Design review of a minibinder against a Halomarina NAD(P)H-binding protein

The starting design was a 71-residue minibinder that rested two helices against an NAD(P)H-binding protein from Halomarina. All structures and binding outcomes described here were computed rather than measured.

Target sequence: MTTSTPPPTSRRASVPAGRPENARTIHVVGGGRVGRALVDRLRTDGAHACLVDDTPDVVTEAMAAGVPVVEGDPTDSVVLERAGLSEADAVVAATTSDGSNLLVAQLARTCFDVETVLVRVNDPDHVETFRPLDYETVCVTSNVEDALAGRLR

Starting binder sequence: SLIRELLAAMNKQKKKNPSPEQMRANRIFMKKVLREEGREEYGEIIAVLDDEEYTDDEAFDKAEELYEALQ

On the binder's first helix, Leu2 sat among target Asp98, Leu102, His126, Thr129 and Phe130. Further along, binder Met10 and Gln13 lay against target Leu103, while binder Lys12 and Lys16 faced an acidic patch formed by target Asp54, Asp73 and Asp76. The second helix brought binder Phe29 and Val33 to target Leu102, and binder Lys32, Glu36 and Glu37 to the target helix bearing Thr129, Pro132 and Leu133. Each mutant was made from the best design so far, called the working design, and compared with it.

Mutant 1. Ala8Arg, Ala25Met and Glu37Leu were made together. Neither alanine had a steady target contact, while Glu37 lay against target Thr129 and hydrogen-bonded to it. The prediction classed the mutant as roughly affinity-neutral, and it was not kept. Arg8 found no steady partner, Met25 reached target Cys111, and Leu37 still touched Thr129 without the hydrogen bond. Gains, including new contacts from binder Leu6 and Gln13, may have offset that loss.

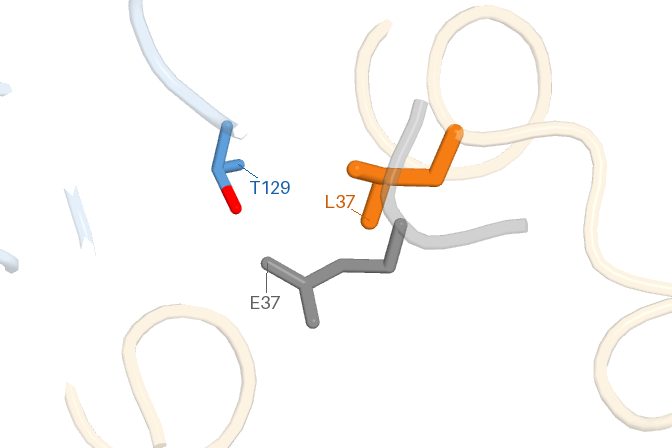
Glu37Leu beside target Thr129, with the old side chain in gray, the new one in orange and the target in blue. In every panel, a dashed line is a polar contact in that particular model; the discussion ignores those that don't recur across predictions.

Mutant 2. Leu6Val shortened a first-helix residue that only grazed target Gly99, Leu102 and Leu103. The mutation severely compromised predicted affinity. Val6 still brushed Gly99 and Leu102 but no longer reached Leu103. So small a contact change hardly explains the result, though valine's shorter reach and lower helix propensity could both have contributed.

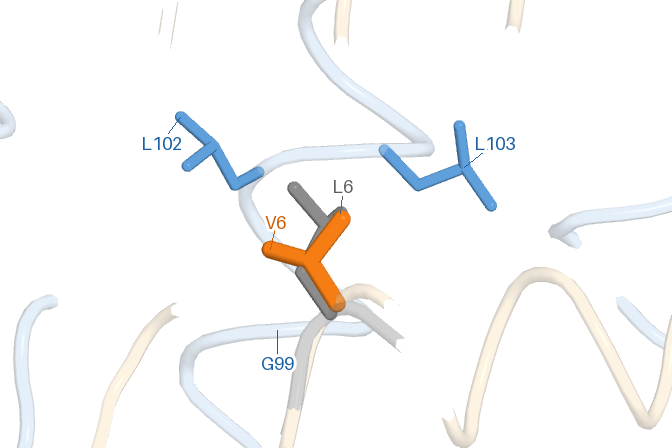
Leu6Val with target Gly99, Leu102 and Leu103.

Mutant 3. Leu2Val, Glu5Val and Lys12Arg all fell on the first helix. Leu2 had occupied its pocket, Glu5 had hydrogen-bonded to the backbone of target Asp98 and Gly99, and Lys12 had formed a salt bridge with target Asp54. This variant was modelled as a far weaker binder than the working design. Val2 lost touch with target Asp98 and Leu102, Val5 could not make the side-chain hydrogen bonds, and Arg12 merely skimmed target Ser100. Any of these losses could have mattered.

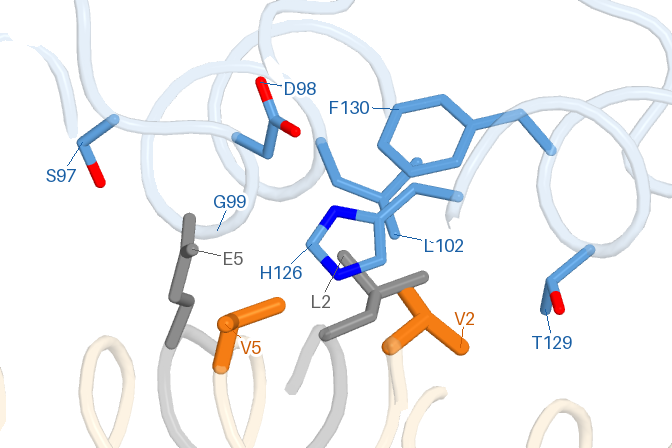
Leu2Val and Glu5Val among target residues including Asp98, Gly99, Leu102 and His126.

Mutant 4. Glu5Asn, Leu6Ile and Lys12His replaced the glutamate bonded to the target backbone, the leucine near target Leu103 and the lysine paired with target Asp54. Compared with the working design, the combination was predicted to reduce affinity greatly. The binder could not be placed reliably, so there were no trustworthy contacts from which to read a cause.

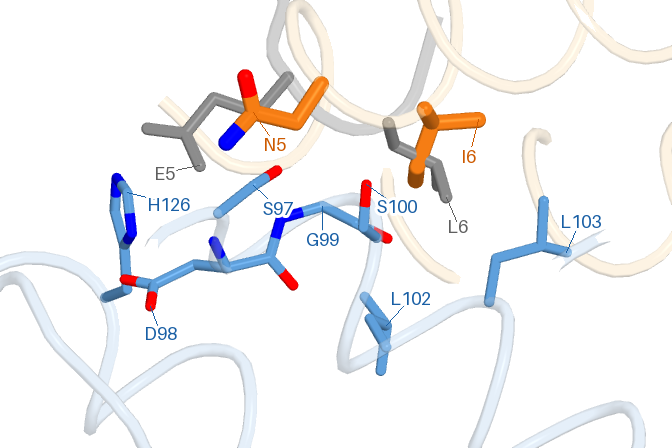
Glu5Asn and Leu6Ile laid onto the working design's pose, near target Asp98, Gly99, Leu102 and Leu103.

Mutant 5. Leu2Met changed only the residue enclosed by target Asp98, Leu102, His126, Thr129 and Phe130. Under this mutation, the modelled interface became weaker. Met2 kept all those neighbours and the backbone hydrogen bond to His126, although binder Glu37 no longer packed against Thr129. The contacts explain little here, but flexible methionine may have fitted less snugly than leucine.

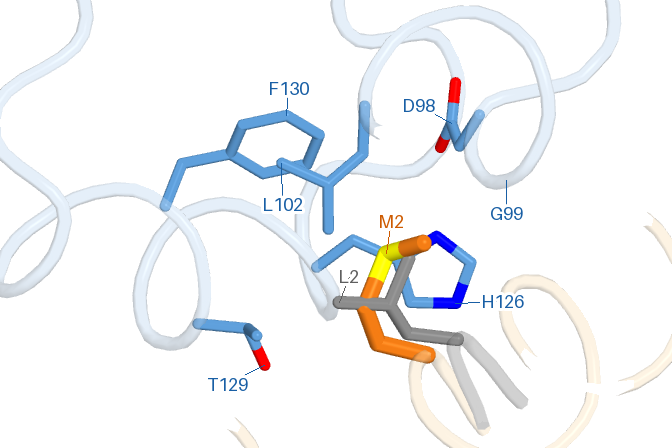
Leu2Met with target Asp98, Leu102, His126, Thr129 and Phe130.

Mutant 6. Leu2Thr put a small polar residue into the same pocket, where leucine had spanned from target Leu102 to Phe130. The computed classification was strongly affinity-reducing. Thr2 added a hydrogen bond to target His126 but gave up Asp98, Leu102 and Phe130. The extra bond apparently could not replace the burial of a larger nonpolar side chain.

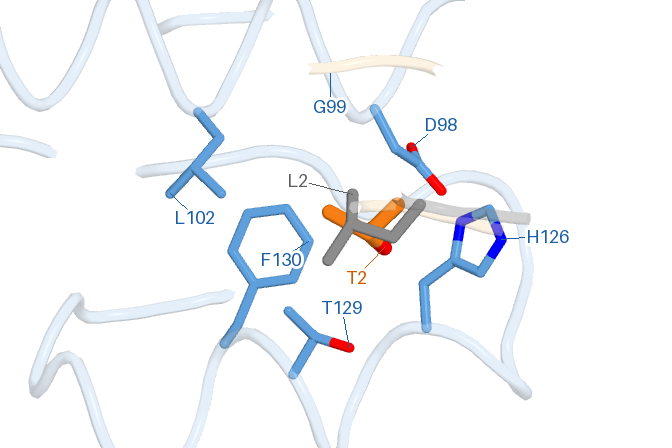
Leu2Thr with target Leu102, His126, Thr129, Phe130 and their neighbours.

Mutant 7. Ala9Glu, Lys12Phe and Glu37Lys altered charges on both helices. Ala9 had lightly touched target Thr75, Gly99, Ser100 and Leu103, Lys12 had paired with target Asp54, and Glu37 had bonded to target Thr129. The mutations badly compromised predicted affinity, and no dependable binding pose emerged. Adding a negative charge and removing a positive one beside the target's acidic patch was a plausible cause, although no mutation was isolated.

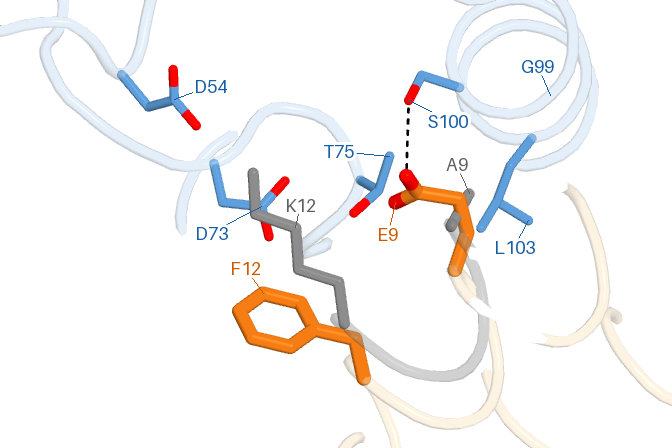
Ala9Glu and Lys12Phe with target residues including Asp54, Asp73, Thr75 and Leu103.

Mutant 8. Glu5His, Ala9Arg and Phe29Ile replaced the backbone-binding glutamate, the alanine near target Thr75 and the ring lying on target Leu102 and Gln106. The variant was predicted to be a weaker binder than the working design. Arg9 formed a salt bridge with target Asp73 and hydrogen bonds to Thr75 and Ser100, His5 bonded to target Ser97, and Ile29 kept the ring's partners. However, binder Leu2 lost target Asp98, Leu102 and its backbone bond to His126. Disturbing that pocket may have outweighed the new polar contacts.

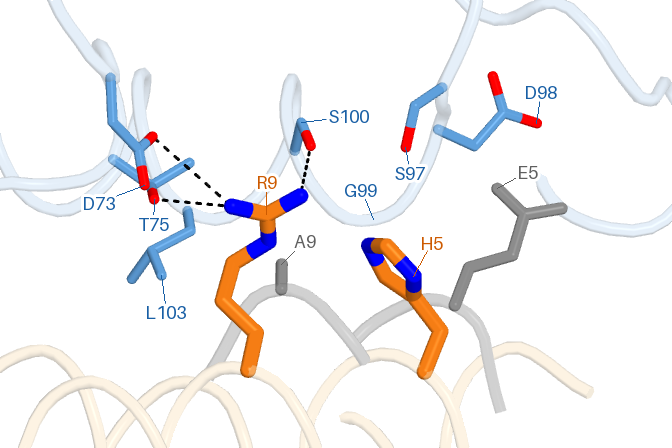
Ala9Arg and Glu5His with target residues including Asp73, Thr75, Ser97 and Ser100.

Mutant 9. Lys16Arg, Lys32Arg and Glu36Ile were combined. Lys16 had paired with target Asp73 and touched Asp76, Lys32 had rested on target Leu133, and Glu36 on target Pro132. Compared with the working design, the set was predicted to enhance affinity, and all three were carried forward. Both arginines kept the lysines' partners, with Arg16 also packing against Asp73, while Ile36 spread across target Thr129, Pro132 and Leu133. Isoleucine plausibly suited this largely nonpolar surface better than glutamate, but its share cannot be separated from the arginines'.

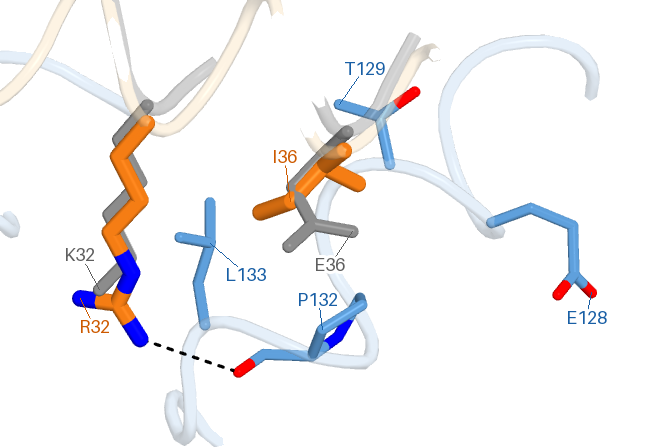
Glu36Ile and Lys32Arg with target Glu128, Thr129, Pro132 and Leu133.

Mutant 10. Leu2Ile, Glu5Ile and Arg32Ile replaced the pocket leucine, the glutamate bonded to target Asp98 and Gly99, and the arginine on target Leu133. Under these mutations, the predicted interface became much weaker, and the binder's placement was uncertain. Isoleucine branches close to the backbone and has no polar group, so it may have served poorly at both first-helix positions.

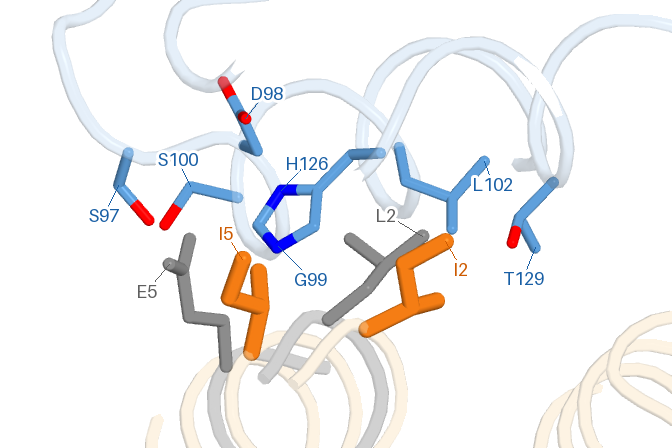
Leu2Ile and Glu5Ile laid onto the working design's pose, near target Asp98, Gly99, Leu102 and His126.

Mutant 11. Glu5Lys, Phe29Val and Glu37Gln came next. Glu5 had held the target backbone, Phe29 had covered target Leu102, Gln106 and Leu133, and Glu37 had met target Thr129. The prediction classed this mutant as strongly affinity-reducing. Lys5 lay against target His126 without the backbone bonds, Val29 retained only Gln106, and Gln37 kept the hydrogen bond but not the packing. Lysine formed no salt bridge with nearby target Asp98, so the charge reversal seemingly offered little to offset the lost bonds and nonpolar cover.

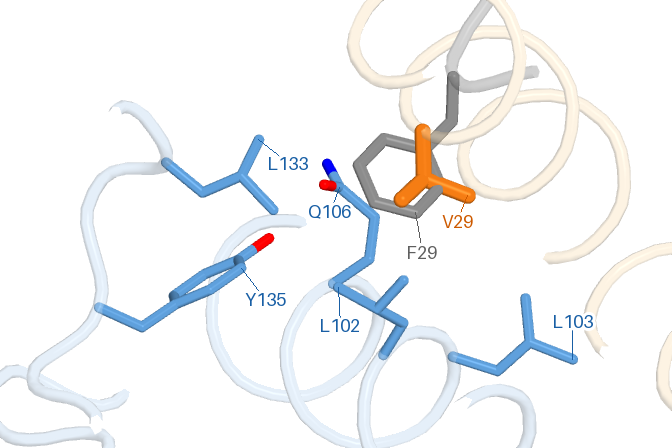
Phe29Val with target Leu102, Leu103, Gln106, Leu133 and Tyr135.

Mutant 12. Asn17His changed a binder loop residue with no lasting target contact. The mutation left predicted affinity about the same and was not kept. His17 also stayed clear of the target, which probably explains the indifference.

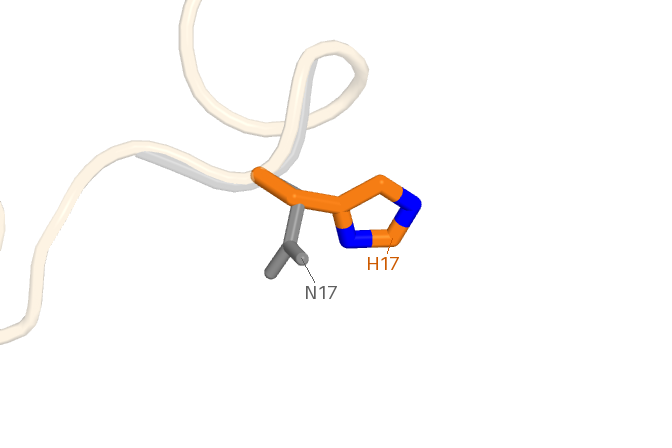
Asn17His, with no target residue close enough to be drawn.

Mutant 13. Gln22Ile changed a second-helix residue that had just brushed target Leu107 and Cys111. This variant was modelled as a stronger binder than the working design and replaced it. Ile22 settled against Cys111, suggesting that this nonpolar spot preferred a hydrocarbon side chain to an amide. Elsewhere, binder Arg16 gained a salt bridge with target Asp76 and binder Gln13 packed against target Leu103, while binder Lys12 lost its bridge to target Asp54.

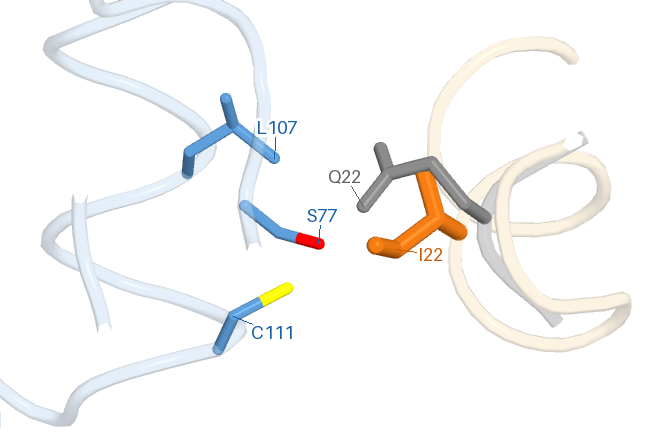
Gln22Ile with target Ser77, Leu107 and Cys111.

Mutant 14. Leu2Ile, Gln13Lys and Ala25Trp were made together. Leu2 had filled its pocket, Gln13 had bonded to the backbone of target Thr75 and touched Leu103, and Ala25 had grazed target Gln106. Compared with the working design, they were predicted to reduce affinity sharply. Ile2 lost target Phe130, Lys13 had no steady partner, and binder Arg16 lost its bridge to target Asp73. Trp25 reached target Cys111, apparently too little to repay the losses along the first helix.

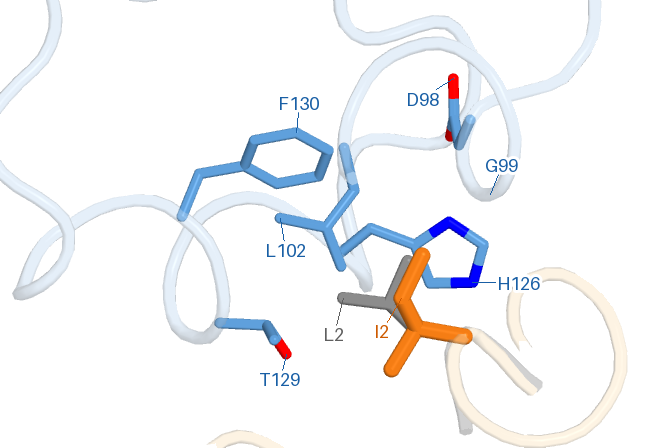
Leu2Ile with target Asp98, Leu102, His126, Thr129 and Phe130.

Mutant 15. Met10Glu, Ala25Lys and Glu37Asp changed residues that had respectively rested on target Leu103, skimmed Gln106 and bonded to Thr129. Under these mutations, the computed interface became far weaker. Glu10 remained against Leu103, Lys25 touched target Cys111 and bonded to the backbone of Thr110, and the shorter Asp37 lost Thr129. A charge pressed against leucine and the lost reach at position 37 were both plausible costs.

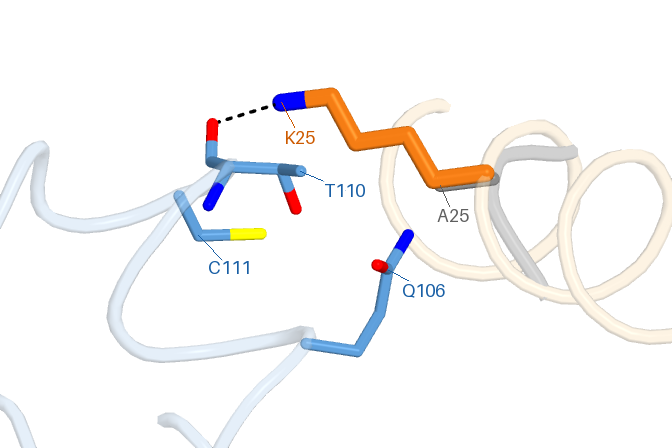
Ala25Lys with target Gln106, Thr110 and Cys111.

Mutant 16. Ile22Glu placed an acid where isoleucine had lain against target Cys111. The predicted classification was affinity-reducing, so Ile22 stayed. Glu22 left Cys111 and hydrogen-bonded to target Ser77. Binder Lys12 regained target Asp54, while binder Gln13 lost target Leu103. Like the earlier glutamine, glutamate seemed to offer less here than nonpolar packing did.

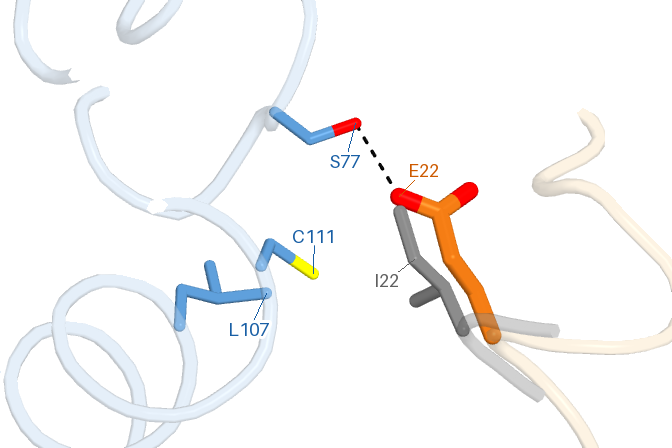
Ile22Glu with target Ser77, Leu107 and Cys111.

The best design overall was mutant 13, carrying Lys16Arg, Gln22Ile, Lys32Arg and Glu36Ile. It was predicted to bind far better than the starting design, with a confidently modelled interface.

Final binder sequence: SLIRELLAAMNKQKKRNPSPEIMRANRIFMKRVLRIEGREEYGEIIAVLDDEEYTDDEAFDKAEELYEALQ

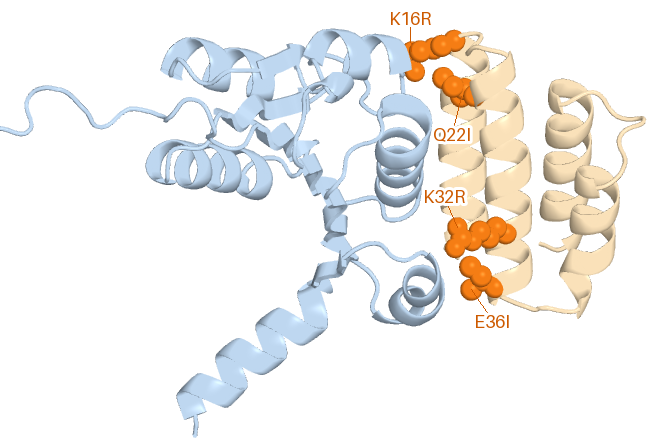
The whole final complex, with the target in pale blue, the binder in pale orange and the side chains that differ from the start as orange spheres.

On the binder's first helix, the predictions favored leucine at position 2, in the target pocket around Leu102, His126 and Phe130, and leucine at position 6, beside target Leu102 and Leu103. Single mutations supported both. Evidence for keeping Glu5 and Gln13, which bonded to the target backbone, and Ala9 and Met10, which covered target Leu103, came only from combined mutants. The same was true of the positive side chains at binder positions 12 and 16, facing the target's aspartates.

On the second helix, the predictions favored nonpolar isoleucine at position 22, against target Cys111. Less directly, they supported Phe29 across target Leu102 and Leu133, Arg32 and Ile36 around target Pro132 and Leu133, and a side chain at 37 long enough to reach target Thr129. They argued against replacing binder Leu2, shortening Leu6 or putting an acid at position 22, and more tentatively against acids at 9 and 10. New hydrogen bonds or salt bridges were generally a poor trade when they came at the expense of nonpolar packing.